Biochemist: The target is a broad-specificity NMP kinase from Actinomycetes: MHYCQRCDEPVAMAPRGDLAVCPDCGHTEPARRLPLFIVTGASGSGKTTVLPHLVRGLPECLVFDADWLIGPFERACEFGEVDWPALRDAWLSVAHGAAQSGRPTVLLAPFTREQLDVLAGRRWIRELYFAVLDCPDDVRTARLEARPRWRERAIDRHLAFAAHLRATVDPVVRTDDVSPEQSAAHIIAWVNRTLSP

The starting nanobody, numbered sequentially along its chain, is: QVQLVETGGGLVQAGGSLRLSCAASGSSFSNYKMGWFRQAPGKEREFVATIIAIDGYTYYADSVKGRFTISRDNGKNMVYLQMHSLKPEDTAIYYCAARLVSLEGPGPSEPYWGQGTQVTVSS

Structural biologist: Every structure and binding outcome here comes from computation, not measurement.

Biochemist: The first round is Asp55→Asn + Ser109→Asn + Pro111→Trp. In CDR2, Asp55 forms a salt bridge with target Arg75; in CDR3, Ser109 grazes target Glu81 and Pro111 rests on target Phe79. Is this variant predicted to bind less well than the starting design?

Structural biologist: Yes, far weaker binding is predicted, with no reliable pose. Losing the salt bridge or crowding Phe79 could be responsible, but the substitutions can't be separated.

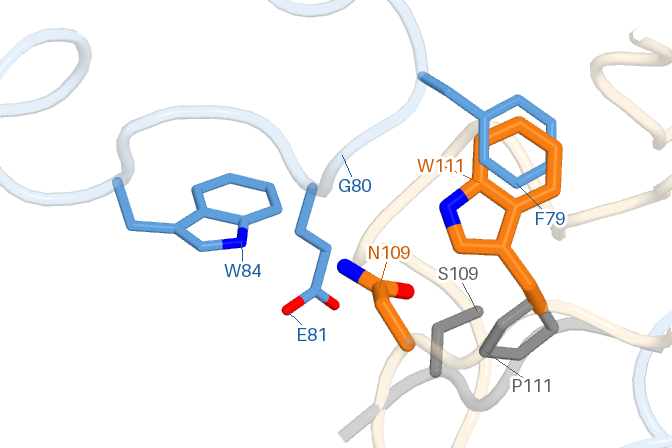
Pro111→Trp and Ser109→Asn overlaid on the starting pose near target Phe79 and Glu81, with old side chains gray, new ones orange and target residues blue. These views use one predicted model apiece and draw its polar contacts as dashes; some don't hold up in repeat predictions, and the text doesn't count them.

Biochemist: CDR2's Ile54 has no steady target contact. Would Ile54→Val be worth keeping?

Structural biologist: Yes, predicted binding improves, and this becomes the template for further substitutions. Val54 packs against target Ile70 and Gly71, and its backbone hydrogen-bonds to target Glu74. Binder Lys33 and Leu103 also gain contacts. The shorter side chain probably lets the loop settle against this helix.

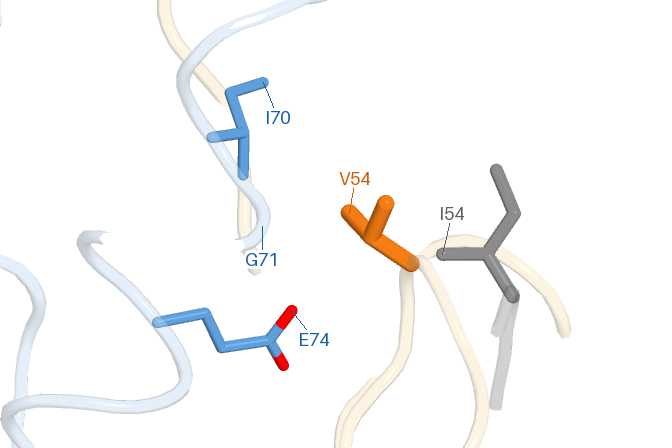
Ile54→Val beside target Ile70, Gly71 and Glu74.

Biochemist: Consider Ser28→Met + Met34→Leu + Asp55→Val. In CDR1, Ser28 brushes target Pro148 and Trp150, and Met34 brushes target Phe79; Asp55 pairs with Arg75. Does this raise, lower or preserve predicted binding?

Structural biologist: It lowers predicted binding sharply, leaving no dependable pose. Removing Asp55's charge is again a suspect, though either CDR1 change could contribute.

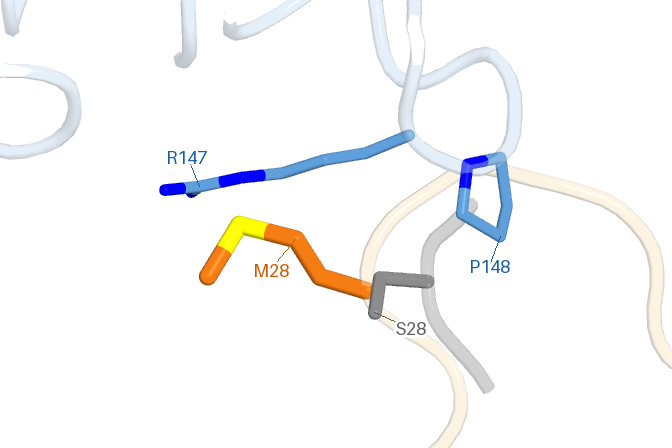
Ser28→Met overlaid on the template's pose near target Arg147 and Pro148.

Biochemist: CDR3's Pro106 only skims target Glu81. What's the verdict on Pro106→Leu?

Structural biologist: Very unfavourable in the prediction, with no convincing placement of the binder. So light a contact doesn't explain that; proline's rigid ring may hold the loop in shape.

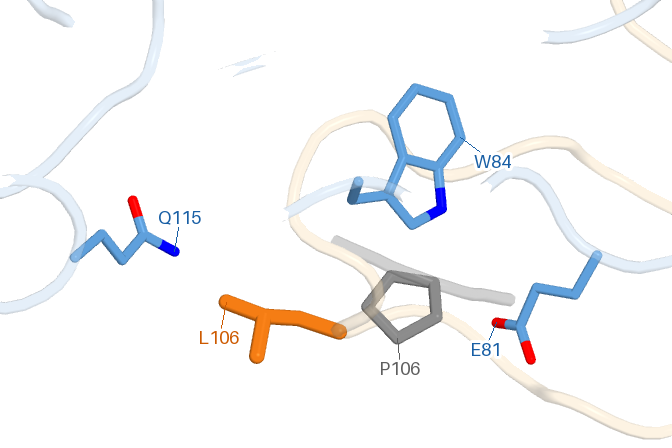
Pro106→Leu overlaid on the template's pose near target Glu81, Trp84 and Gln115.

Biochemist: Next is Ile52→Ala + Tyr59→Glu + Leu100→Phe. In CDR2, Ile52 lies against target Glu74 and Arg75, while Tyr59 covers target Arg75 and Glu78 and hydrogen-bonds to Arg75's backbone. CDR3's Leu100 grazes target Arg157. Is this variant expected to bind less well than the template?

Structural biologist: Yes, weaker binding is predicted. Ala52 keeps only Glu74, Phe100 reaches target Trp150, and Glu59 gives up the tyrosine's contacts while sitting near Glu78. Repulsion between those acids is a plausible cause.

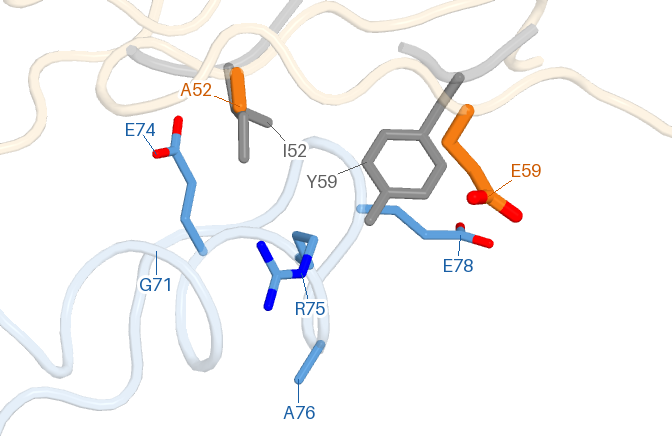
Ile52→Ala and Tyr59→Glu around target Glu74, Arg75 and Glu78.

Biochemist: Would Tyr59→Glu + Leu100→Phe + Gly105→Tyr be worth keeping? The first two start from those same contacts, and CDR3's Gly105 has no steady partner.

Structural biologist: No, predicted binding declines steeply, and no trustworthy pose emerges. Glu59 may again be at fault, but this round can't single it out.

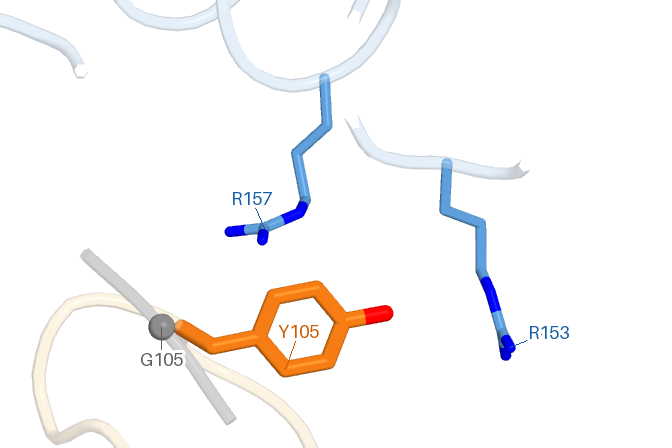
Gly105→Tyr overlaid on the template's pose near target Arg153 and Arg157.

Biochemist: Consider Ile52→Ala alone, trimming the side chain that touches target Glu74 and Arg75. What does it do to predicted binding?

Structural biologist: It roughly preserves predicted binding, and the template stays. Ala52 retains Glu74; binder Phe29 gains target Trp150, while binder Lys33 loses its packing on Glu78. Isoleucine's bulk seems dispensable, which points to Glu59 or Phe100 for the decline in round five.

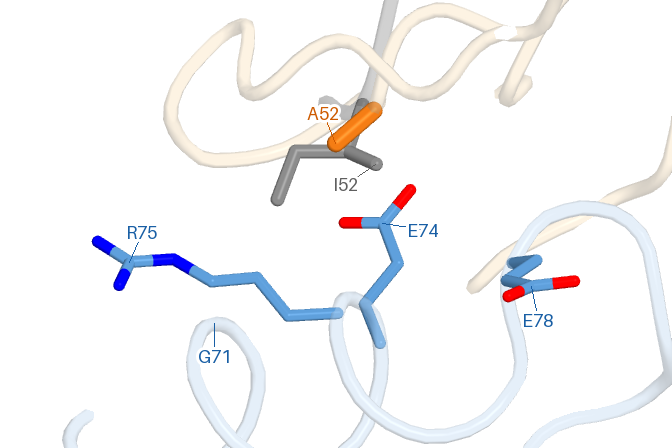
Ile52→Ala beside target Glu74 and Arg75.

Biochemist: What's the verdict on Ile52→Val + Leu100→Phe + Gly105→Tyr? Again, Ile52 touches target Glu74 and Arg75, Leu100 grazes target Arg157, and Gly105 has no regular contact.

Structural biologist: Favourable: predicted binding improves, and all three enter the template. Val52 keeps Glu74, Phe100 has no steady partner, and Tyr105 lies against target Arg157 and His158. Binder Leu103 trades target Asp67 for Phe111. An aromatic ring suits those flat side chains, so Tyr105 may drive the gain, though it isn't isolated. Since Phe100 and Tyr105 are tolerated here, Glu59 looks like the earlier liability.

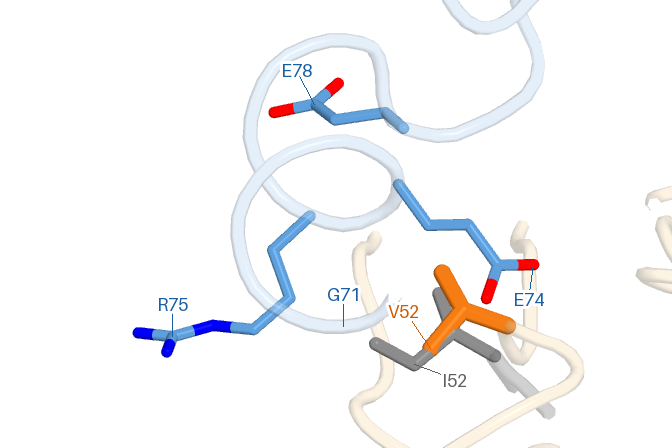
Ile52→Val beside target Glu74 and Arg75.

Biochemist: Val52 now rests on target Glu74. Is the Val52→His variant predicted to bind less well than the template?

Structural biologist: Yes, weaker binding is expected, despite added contacts. His52 packs on Glu74 and Arg75 and hydrogen-bonds to the backbone of target Cys77 and Glu78. However, binder Asp55 ends up near Glu74's like charge. That repulsion, or the cost of burying a polar ring, may outweigh the new bonds.

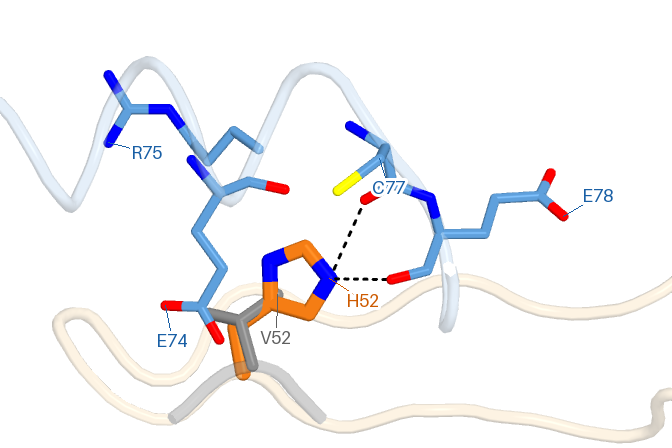
Val52→His among target Glu74, Arg75, Cys77 and Glu78.

Biochemist: CDR1's Phe29 brushes target Arg149, CDR2's Ala53 hydrogen-bonds through its backbone to target Glu74, and Tyr105 contacts target Arg157 and His158. Would Phe29→Trp + Ala53→Gly + Tyr105→Phe be worth adopting?

Structural biologist: No, predicted binding declines. Trp29 finds no steady partner, while Gly53 and Phe105 keep their predecessors' contacts. Binder Lys33 loses its packing on Glu74, and binder Val54 on Gly71. Glycine might loosen CDR2, but the cause remains unresolved.

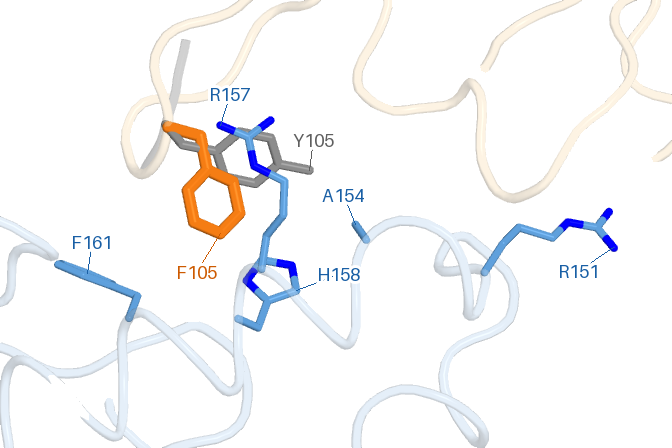
Tyr105→Phe beside target Arg157 and His158.

Biochemist: Consider Tyr105→Arg, replacing the ring on target Arg157 and His158. Does it raise, lower or preserve predicted binding?

Structural biologist: It lowers predicted binding greatly. Arg105 loses that packing and brings a positive charge close to Arg157, so repulsion probably compounds the loss.

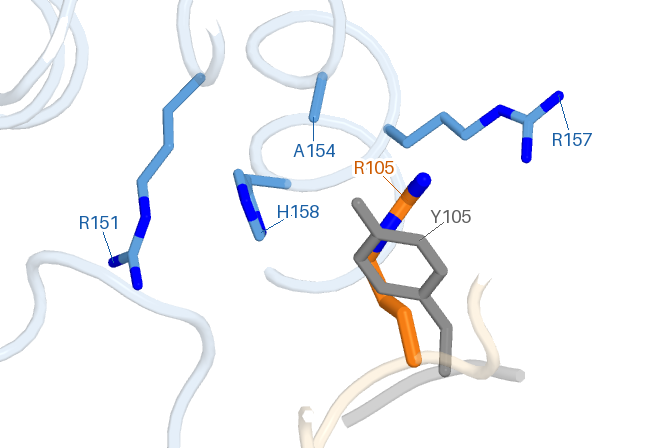
Tyr105→Arg near target Arg151, Arg157 and His158.

Biochemist: In this template, Asp55 packs against target Arg75. What's the verdict on Asp55→Tyr?

Structural biologist: Strongly unfavourable, with much weaker predicted binding. Tyr55 contacts target Gly71 and Pro72 instead of Arg75. With the asparagine and valine rounds, this suggests that an acid beside Arg75 matters, even without a steady salt bridge.

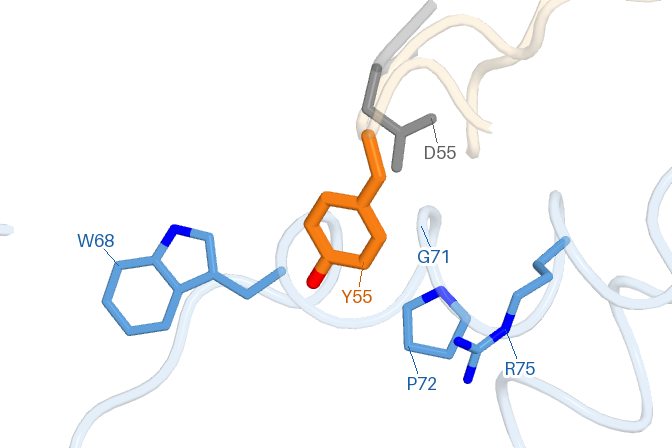
Asp55→Tyr near target Gly71, Pro72 and Arg75.

Biochemist: Now Thr50→Tyr + Leu103→Ser + Pro111→Lys. CDR2's Thr50 touches target Glu78 and Phe79, Leu103 nestles among target Ala66, Trp84, Pro110 and Phe111, and binder Pro111 meets Phe79. Is this variant expected to bind less well than the template?

Structural biologist: Yes, far weaker binding is predicted, without a credible pose. Serine would leave a hydrophobic pocket unfilled, and the two larger residues could crowd Phe79; any of these might suffice.

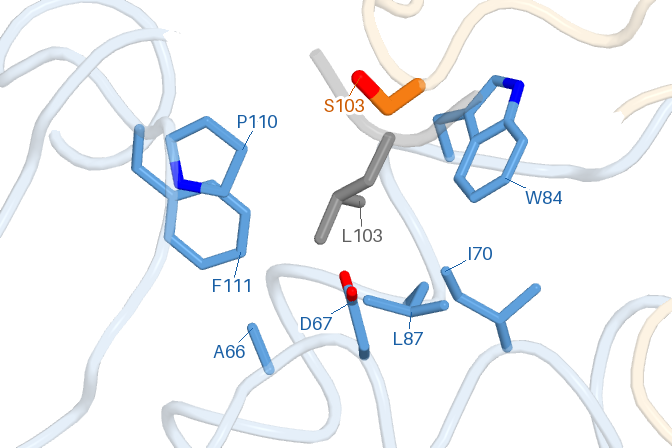
Leu103→Ser overlaid on the template's pose among target Ala66, Trp84, Pro110 and Phe111.

Biochemist: Tyr59 still covers target Arg75 and Glu78 and bonds to Arg75's backbone. Would Tyr59→Trp be worth keeping?

Structural biologist: No, predicted binding drops. Trp59 packs on both residues but lacks the hydrogen bond, as Glu59 did, so tyrosine's hydroxyl probably matters.

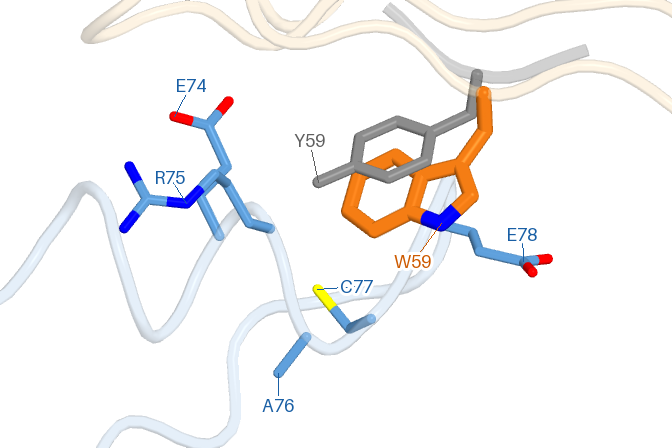
Tyr59→Trp beside target Arg75 and Glu78.

Biochemist: Consider Pro106→Ile, where the proline now lightly touches target Arg157. What happens to predicted binding?

Structural biologist: Predicted binding falls. Ile106 packs on Arg157 and His158, but binder Tyr105 loses Arg157, and binder Arg99 loses its salt bridge to target Glu81. As with leucine, replacing proline may reshape the loop.

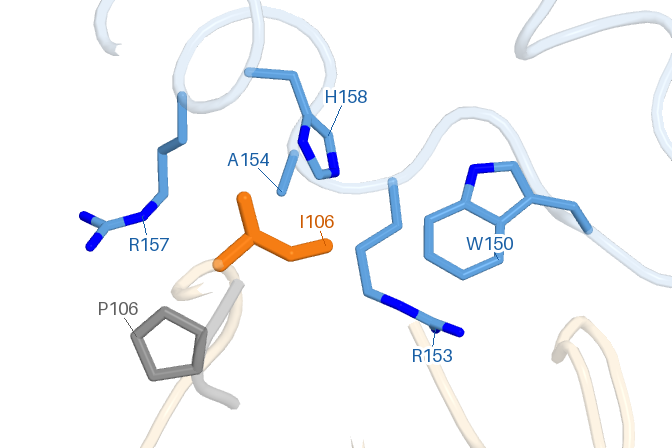
Pro106→Ile near target Arg157 and His158.

Biochemist: Which design comes out best overall?

Structural biologist: The template from round eight, carrying Ile52→Val + Ile54→Val + Leu100→Phe + Gly105→Tyr. It has a confidently modelled interface and far better predicted binding than the start: QVQLVETGGGLVQAGGSLRLSCAASGSSFSNYKMGWFRQAPGKEREFVATIVAVDGYTYYADSVKGRFTISRDNGKNMVYLQMHSLKPEDTAIYYCAARFVSLEYPGPSEPYWGQGTQVTVSS

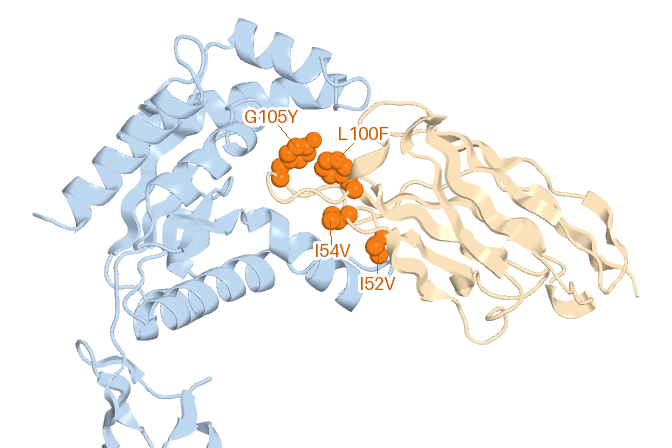
The final complex, with the target pale blue, the binder pale orange and side chains that differ from the start as orange spheres.

Biochemist: What does this target want from a binder?

Structural biologist: Along the target helix from Ile70 to Arg75, the predictions favor compact, nonpolar side chains at binder positions 52 and 54, an aspartate at 55 beside Arg75, and a tyrosine at 59 bonding to its backbone. Near target Arg157 and His158, they favor an uncharged aromatic at 105, with proline at 106.

The modelled interface also surrounds target Phe79 with binder Lys33, Phe37, Thr50, Ala97, Arg99 and Pro111. Binder Leu103 fills the hydrophobic pocket by target Trp84, and binder Glu104 hydrogen-bonds to target Ser43 and His158. None of these is varied alone, so their importance is largely inferred from contacts.

The predictions disfavor an acid beside target Glu78, a positive charge beside target Arg157, histidine at binder position 52, and replacing binder Asp55 or Pro106, even when the new side chain makes contacts of its own.